The target was a cysteine hydrolase from Rhodospirillales, possibly one domain of a longer protein; its sequence was: MLTANTALLAIDVQQAFEDPFWGRRNNPEMEDRALALMAAWRDAGRPVISVKHNSVEPASTLRPGQPGNDFKPGFEPRADEVLIEKTVNAAFIGTGLELELRRRAIGQIAVFGLTTDQCVSTTARVGANLGFEVLIVGDACAAFDQKAPDGQEVTAETLHLAHLTTLNTEFGRVVESGALIASLG

The starting binder, a nanobody numbered sequentially along the chain, was: QVQLQESGGGLVQAGGSLRLSCAASGNIDSDSAMGWYRQAPGKEREFVASISYDGYTYYADSVKGRFTISRDNAKNTVYLQMNSLKPEDTAVYYCAVRDRWSGSIESMVEYWGQGTQVTVSS

The two are predicted to dock like this:
Amino acid sequence: MLTANTALLAIDVQQAFEDPFWGRRNNPEMEDRALALMAAWRDAGRPVISVKHNSVEPASTLRPGQPGNDFKPGFEPRADEVLIEKTVNAAFIGTGLELELRRRAIGQIAVFGLTTDQCVSTTARVGANLGFEVLIVGDACAAFDQKAPDGQEVTAETLHLAHLTTLNTEFGRVVESGALIASLG
Amino acid sequence: QVQLQESGGGLVQAGGSLRLSCAASGNIDSDSAMGWYRQAPGKEREFVASISYDGYTYYADSVKGRFTISRDNAKNTVYLQMNSLKPEDTAVYYCAVRDRWSGSIESMVEYWGQGTQVTVSS
């Protein structure tokens, strides 16, 4: 069940993640589901907060002033929406996100974006520790293939499921985008 | 360890073409991605183009339609065909390889070349 002012947090839906250097991704429909969520939130007059990762690493495609830093088409914040710019994985750290939520009396957040196992997971865990009720929109998140420390491949699907599993219950509740949209109305 | 050797840079008139090559020495993985970045004087290094082992390509908007990336997996070599060059394409071009995922969201590139200068005169 959603509160009347549940904020929707769009995490790091940026052009850089189209680069083959990221490797193979799960959830090819992630962006379509995320856009439907954003449209539904905006239509309901609920807060939408966009989070942009601004890498400080010199060679990163997520560094400001490069095409990879730009939001993917449709994910740009509106002029009246809060934009949070971060330099680490958690959207709360070193930013005004907590203050924005507190001053608006927002106690519940719904989080989606890139990647399930990094910025989404970290933000959800920190948000829960700060006392927010966190909904993780699992079908609007995605991860990439990675290699284990021993060199074995760990698939995007495995990382995605493992992080959603550990997020569910202890830090928040994993939900589907369609169920959230239906709850709005 | 992977070592990268770029070639093909130089001076060219606006509207002209250049072809950059980058040969990777060492043992690279079949899931590697290779690509090109560039850095103009006083600017940060920026993405140009990348290609997966399987041939999927991605281009910066500023070069789309003018530049073509390709690779020869048997030679561990990536190429950048640069057509319709403009003075704003002037930069040091760096070859890049992701052979093994670093685990860092901040940087996807594992190995960099030394760079090759491309100068486009008006």

The structures and outcomes below are a structure prediction model's view of the interface; none was measured in a laboratory.

### Variant 1: Y58->F/E106->D

Both edits were made to the starting design. Y58, in CDR2, lay against target residues E18, D19 and P20. E106, in CDR3, hydrogen-bonded to target H53 and S55, touched E57, and made a backbone hydrogen bond to S60.

The pair was computed to be favorable, and both edits were carried into the parent. F58 rested on Q15, E18 and D19. D106 kept its bonds to H53 and S55, and its backbone now bonded to both S55 and S60. Position 58 apparently did not need its hydroxyl, and the shorter acid preserved the charge at 106, but the gain cannot be divided between the edits.

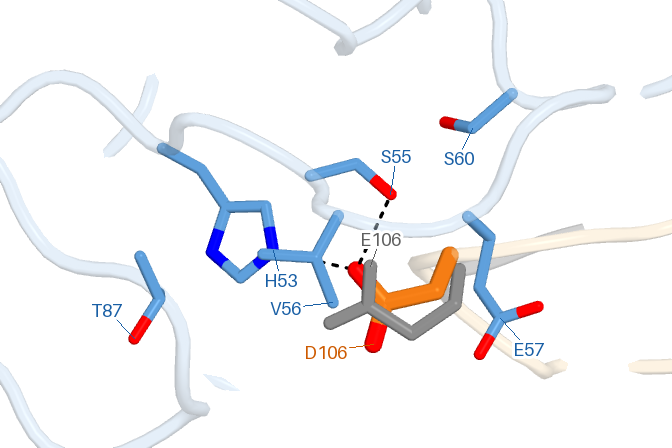
Close-up of E106->D, with the old side chain in gray, the new one in orange and target residues, including H53, S55, E57 and S60, in blue. Dashes in these pictures mark polar contacts in a single prediction; the text follows the consensus of the predictions, so the two can differ.

### Variant 2: R100->K

R100, in CDR3, made only slight contact with target G23 and D145. The edit exchanged one positively charged side chain for another.

This variant was computed to be neutral, so R100 stayed. K100 formed salt bridges with target D145 and E153, as its charge would allow. The contacts do not explain why these additions brought no predicted gain.

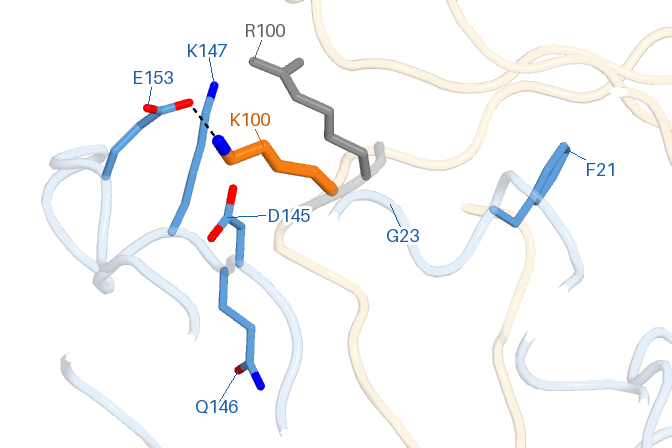
Close-up of R100->K near target residues D145, K147 and E153.

### Variant 3: F58->M/I105->L

In the parent, F58 lay against target Q15, E18 and D19. I105, in CDR3, sat among F17, W22, H53 and L62 of the target.

Together the edits were computed to be unfavorable, and neither was kept. M58 retained only the contact with D19, whereas L105 held all four of its neighbors and added C119. Loss of the aromatic ring at 58 may have mattered, although this variant does not separate the two edits.

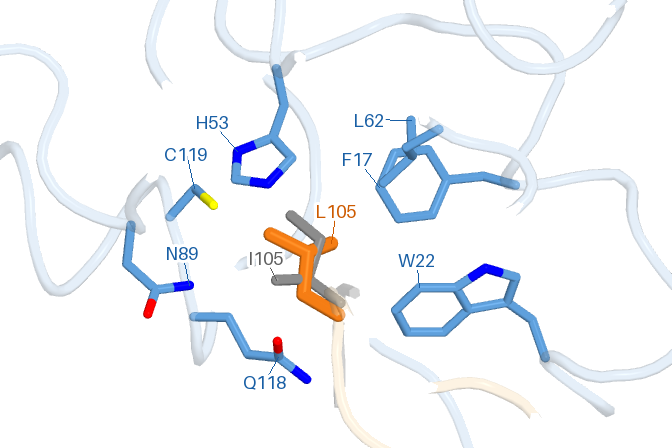
Close-up of I105->L among target residues F17, W22, H53, L62 and C119.

### Variant 4: D106->P

D106 was hydrogen-bonded to target H53 and S55, with further backbone bonds to S55 and S60 and a contact with E57.

The edit was computed to be strongly unfavorable, and D106 was retained. The model gave no reliable placement for this variant, so its contacts cannot be compared. Proline has neither the charge nor the polar side chain of aspartate, which probably contributed.

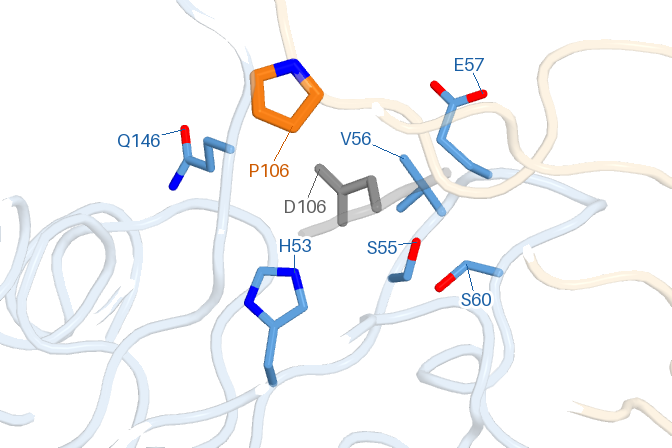
Close-up of D106->P, with the variant laid onto the parent's pose near target residues H53, S55, E57 and S60.

### Variant 5: I51->E/G103->Y

I51, in CDR2, lightly touched target P20. G103, in CDR3, made a backbone hydrogen bond to target Q118.

The parent stood unchanged, as this pair was computed to be unfavorable. Neither E51 nor Y103 held a lasting contact with the target, and the bond to Q118 was gone. Elsewhere, A33 lost P20, Y37 lost its bond to the backbone of A59, and S50 lost its bond to D19; D106 and V109 gained contacts with S55 and F21, respectively. Placing a charge beside nonpolar P20 may have been costly, but G103->Y could also have contributed.

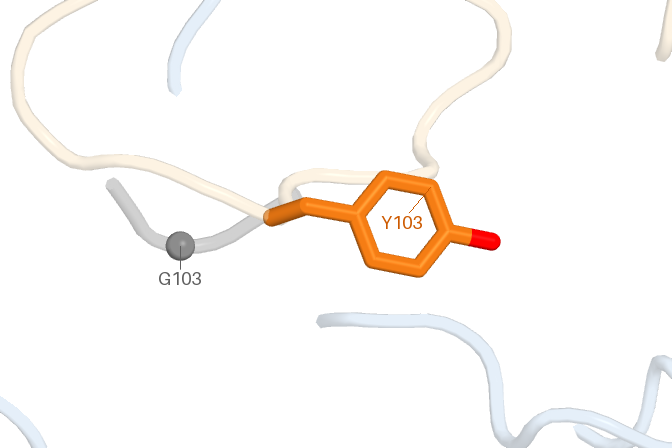
Close-up of G103->Y, with the old binder laid onto the new pose and no target residue close enough to be drawn.

### Variant 6: I51->V/I105->L

Here I51 again had its light contact with target P20, and I105 its contacts with F17, W22, H53 and L62.

The combination was computed to be neutral and was not adopted. V51 touched P20 as lightly as before. L105 kept its neighbors, reached C119 and gained a backbone hydrogen bond to Q118. Both edits preserved a nonpolar side chain of similar size, which fits the small effect.

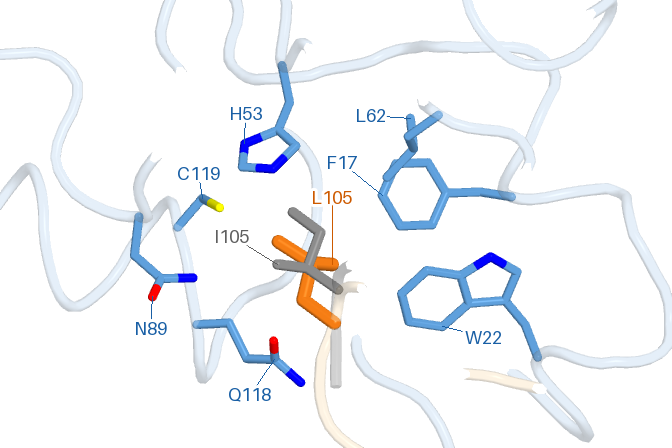
Close-up of I105->L near target residues F17, W22, H53, L62, Q118 and C119.

### Variant 7: A33->V

A33, in CDR1, lay against target P20 and F21. The edit made this small nonpolar side chain somewhat larger.

Again the result was computed to be neutral, and A33 remained. V33 kept P20 but not F21. The salt bridge to target K147 passed from D29 to D31, R98 gained one with D19, and R100 reached F21. Against this, S50 lost F21 and S52 lost P20. These gains and losses may have offset one another.

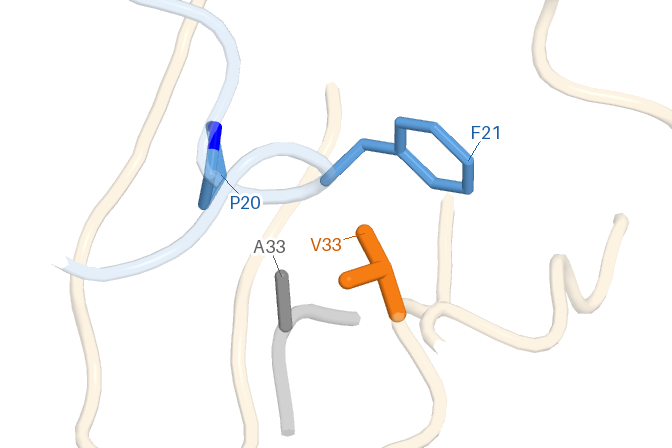
Close-up of A33->V beside target residues P20 and F21.

### Variant 8: Y59->K/A96->W

Y59, in CDR2, made a slight contact with target P67, and A96, in CDR3, a slight one with F21.

This pair was computed to be strongly unfavorable, leaving the parent as it was. With no reliable placement from the model, no new contacts can be described. Tryptophan is far bulkier than alanine and may not have fitted beside F21, but the effect of Y59->K is not isolated.

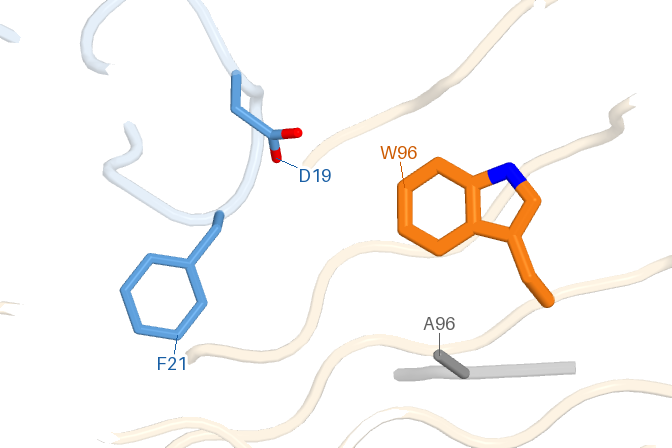
Close-up of A96->W near target residues D19 and F21.

### Variant 9: Y56->L/I105->G

Y56, in CDR2, touched target P20 only lightly, while I105 was surrounded by F17, W22, H53 and L62.

Computed to be unfavorable, the two edits were dropped. L56 kept the light touch on P20, but G105 had only faint contact with F21 and W22. D31 gained a salt bridge with K147 and R98 one with D19; contacts from S50 to F21 and M108 to W22 were lost, as was the bond from R98 to the backbone of F21. Glycine has no side chain to replace isoleucine's nonpolar contacts, making I105->G the likelier cause.

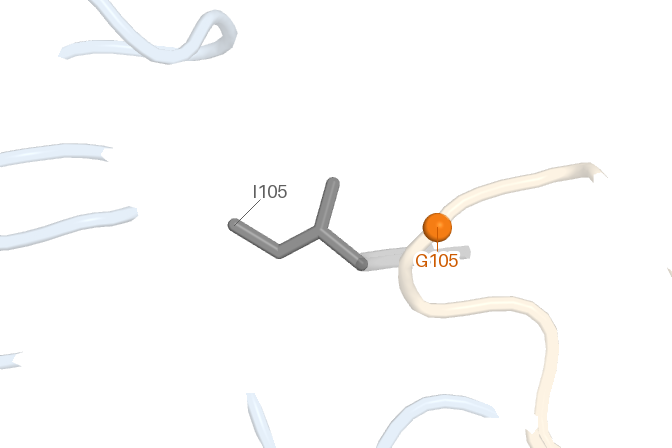
Close-up of I105->G, with the old binder laid onto the new pose and no target residue close enough to be drawn.

### Variant 10: D106->T/S107->L

D106 held its hydrogen bonds to target H53, S55 and S60 and its contact with E57. Its neighbor S107 only grazed E57.

The model's verdict was again negative: the pair was computed to be unfavorable and was not kept. T106 merely grazed E57, without the former hydrogen bonds, and L107 had no lasting contact. R100 also came close to target R24, which has the same charge. Threonine is polar but lacks aspartate's charge, a plausible reason for the loss, though S107->L was changed alongside it.

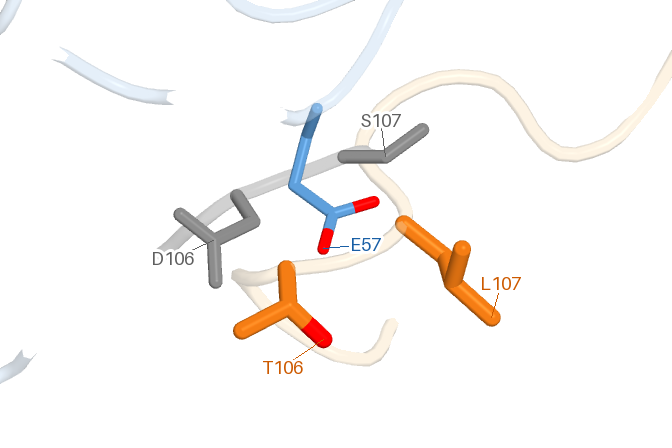
Close-up of D106->T/S107->L, with the old binder laid onto the new pose near target residue E57.

### Variant 11: G35->L/S52->I

G35, in CDR1, came lightly against target F21, and S52, in CDR2, lay against P20. Both edits introduced larger, nonpolar side chains.

The outcome was computed to be strongly unfavorable, so G35 and S52 were retained. The model did not place this variant reliably. Added bulk near F21 and P20 may have caused crowding, but the edits were not tested apart.

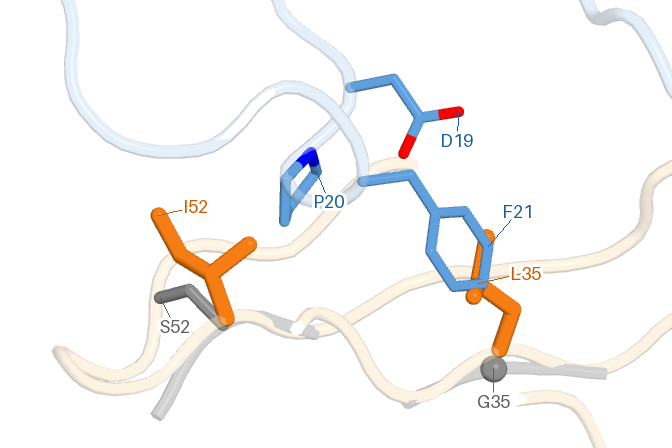
Close-up of S52->I/G35->L, with the variant laid onto the parent's pose near target residues D19, P20 and F21.

### Variant 12: Y56->S/S104->I

Y56 had its light contact with target P20; S104, in CDR3, had slight contacts with W22 and Q118.

These edits were computed to be unfavorable and went no further. S56 still touched P20 lightly, while I104 made no lasting contact. Neighboring I105 lost F17, H53 and L62, a loss of nonpolar contact that fits the result, although the contacts do not show which edit caused it.

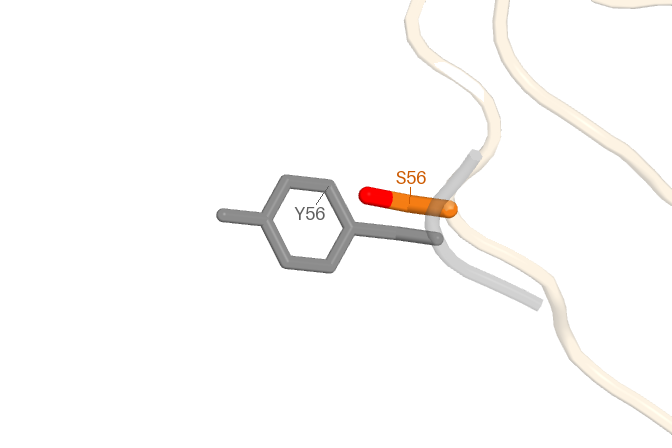
Close-up of Y56->S, with no target residue close enough to be drawn.

### Variant 13: F58->H/G103->S

F58 lay against target Q15, E18 and D19, and G103 made its backbone hydrogen bond to Q118.

Once more the parent was retained, since the pair was computed to be unfavorable. H58 touched only P20, whereas S103 kept the bond to Q118. D31 gained a salt bridge with K147, but A33 lost P20 and Y37 lost A59. Histidine is smaller and more polar than phenylalanine, so F58->H is the likelier source of the loss, without being proved so.

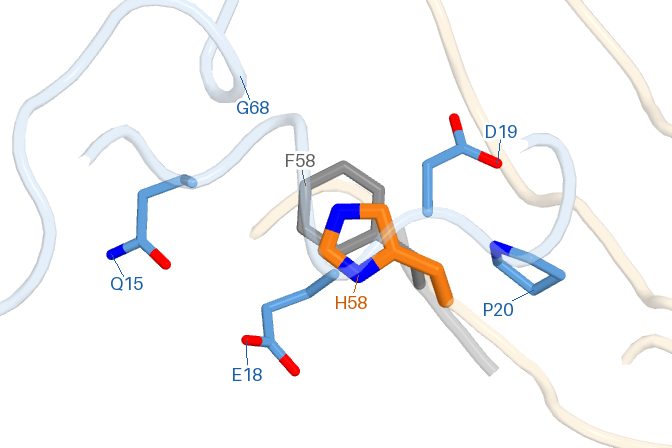
Close-up of F58->H near target residues Q15, E18, D19, P20 and G68.

### Variant 14: E110->V

E110, near the end of CDR3, had no lasting contact with the target. The edit replaced its charge with a compact nonpolar side chain.

It was computed to be favorable, and V110 was carried into the parent. V110 lay against target A59, as did M108; F58 gained G68, and R98 formed a salt bridge with D19. Lost were the contacts of S50 with F21 and D106 with E57, and the bond from R98 to the backbone of F21. A nonpolar side chain probably suits the surface near A59 better than a charged one.

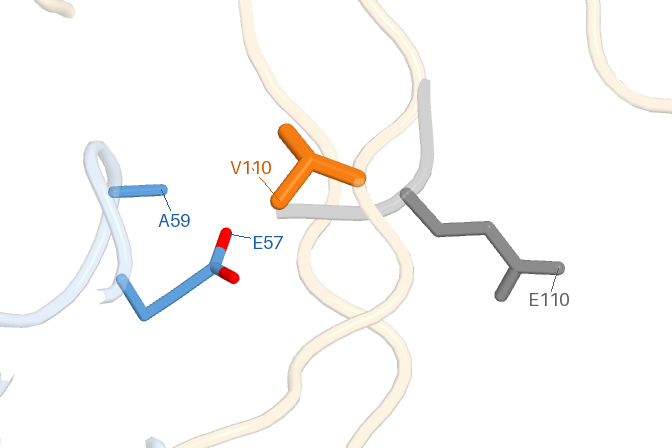
Close-up of E110->V, with the old binder laid onto the new pose near target residues E57 and A59.

### Variant 15: S104->R

In the new parent, S104 had no lasting contact with the target. The edit introduced a long, positively charged side chain.

On its own, it was computed to be neutral, and S104 stayed. R104 only skimmed target E57, N89 and Q118. D106 gained a hydrogen bond to S60 but lost the one to H53. Without a firm partner for the new charge, little gain would be expected.

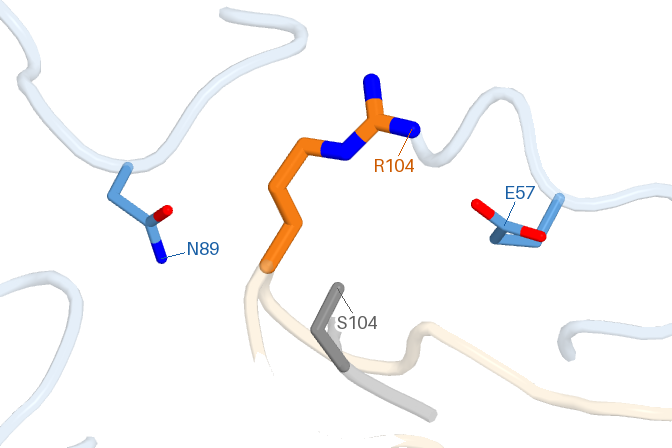
Close-up of S104->R near target residues E57 and N89.

### Variant 16: A33->V/S104->R

A33 lay against target F21, and S104 had no lasting contact. This variant joined two edits already tried singly, A33->V in an earlier parent.

The combination was computed to be favorable, and both edits entered the parent. V33 touched P20 and F21, R104 formed a salt bridge with E57, and I105 gained V88. D29 lost its salt bridge with K147, and F58 lost P20 and G68. The opposite charges of R104 and E57 offer a likely reason, but the gain belongs to the pair, as each edit alone had been neutral.

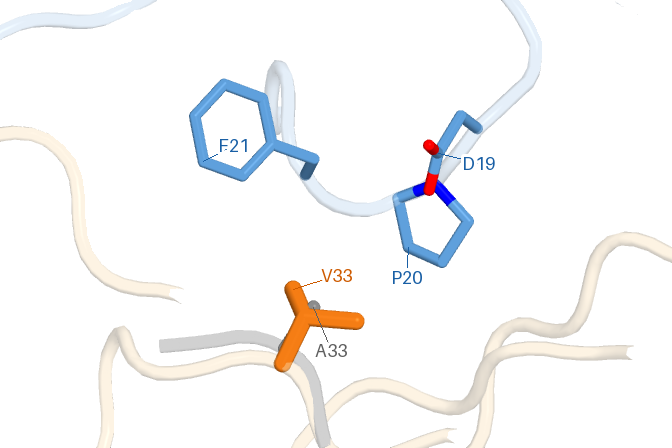
Close-up of A33->V near target residues D19, P20 and F21.

### Variant 17: I51->K

I51 still touched target P20 lightly. The edit put a long, positively charged side chain in its place.

This was computed to be unfavorable, and I51 was kept. K51 had no lasting contact. F47 gained P67, F58 gained G68 and W101 gained Q146, while I105 lost V88. As with the glutamate tried here earlier, a charge may be poorly suited to a position beside nonpolar P20.

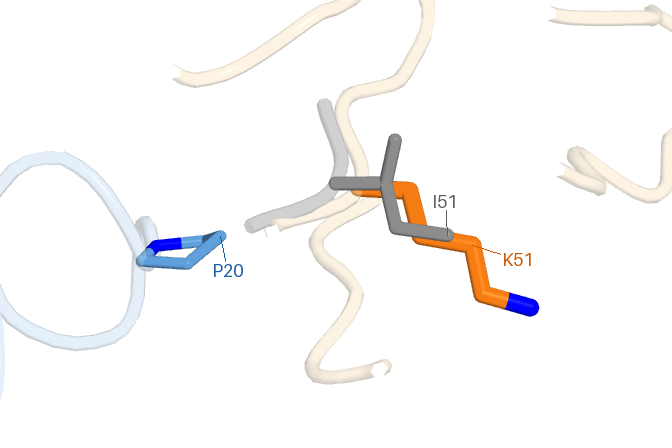
Close-up of I51->K near target residue P20.

### Variant 18: R98->K

R98, in CDR3, formed a salt bridge with target D19 and lay against F21. The edit kept the positive charge but changed the group carrying it.

The change was computed to be strongly unfavorable, and R98 remained. K98 still touched F21 and hydrogen-bonded to the backbone of F21 and W22, but the salt bridge with D19 was gone. F58 also lost Q15, and I105 lost V88. Loss of the charge pairing with D19 is the likeliest reason.

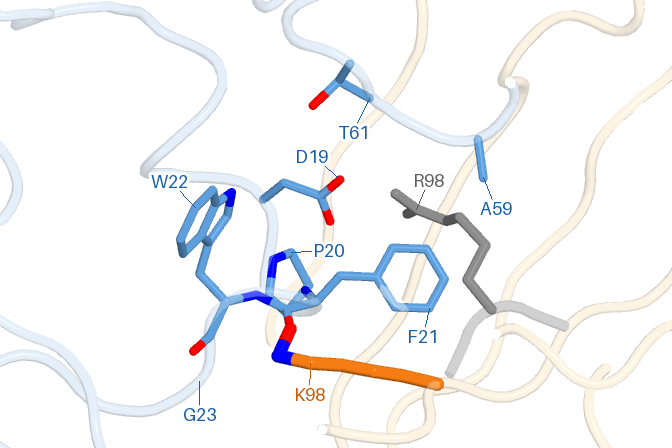
Close-up of R98->K near target residues D19, F21 and W22.

### Final design

The best design overall was variant 16, which carried A33->V, Y58->F, S104->R, E106->D and E110->V. It was computed to be far more favorable than the starting design. Its sequence was: QVQLQESGGGLVQAGGSLRLSCAASGNIDSDSVMGWYRQAPGKEREFVASISYDGYTFYADSVKGRFTISRDNAKNTVYLQMNSLKPEDTAVYYCAVRDRWSGRIDSMVVYWGQGTQVTVSS

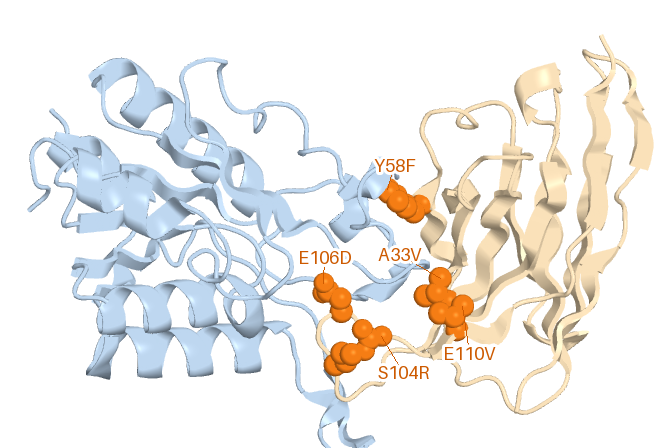
The whole final complex, with the target in pale blue, the binder in pale orange and the side chains that differ from the start as orange spheres.

### What this target favors in a binder

The predictions favor arginine at 98, paired with target D19; lysine was a poor substitute despite its equal charge. At 106 they favor a short acid facing H53 and S55: proline fared badly alone, and threonine did so alongside a second edit.

Position 58 appears to need a nonpolar aromatic side chain near Q15, E18 and D19, since methionine and histidine both fared worse, each in a pair. Position 105 seems to call for a nonpolar side chain: leucine was tolerated in one pair, while glycine fared worse in another. A compact nonpolar residue at 110 suits A59. Valine at 33 and arginine at 104, near P20 and F21 and near E57, were favored together, not singly.

The predictions advise against charge at 51, beside P20. They also caution against tryptophan at 96, leucine at 35 and isoleucine at 52, though these were tried only in pairs, so the blame within each pair remains open.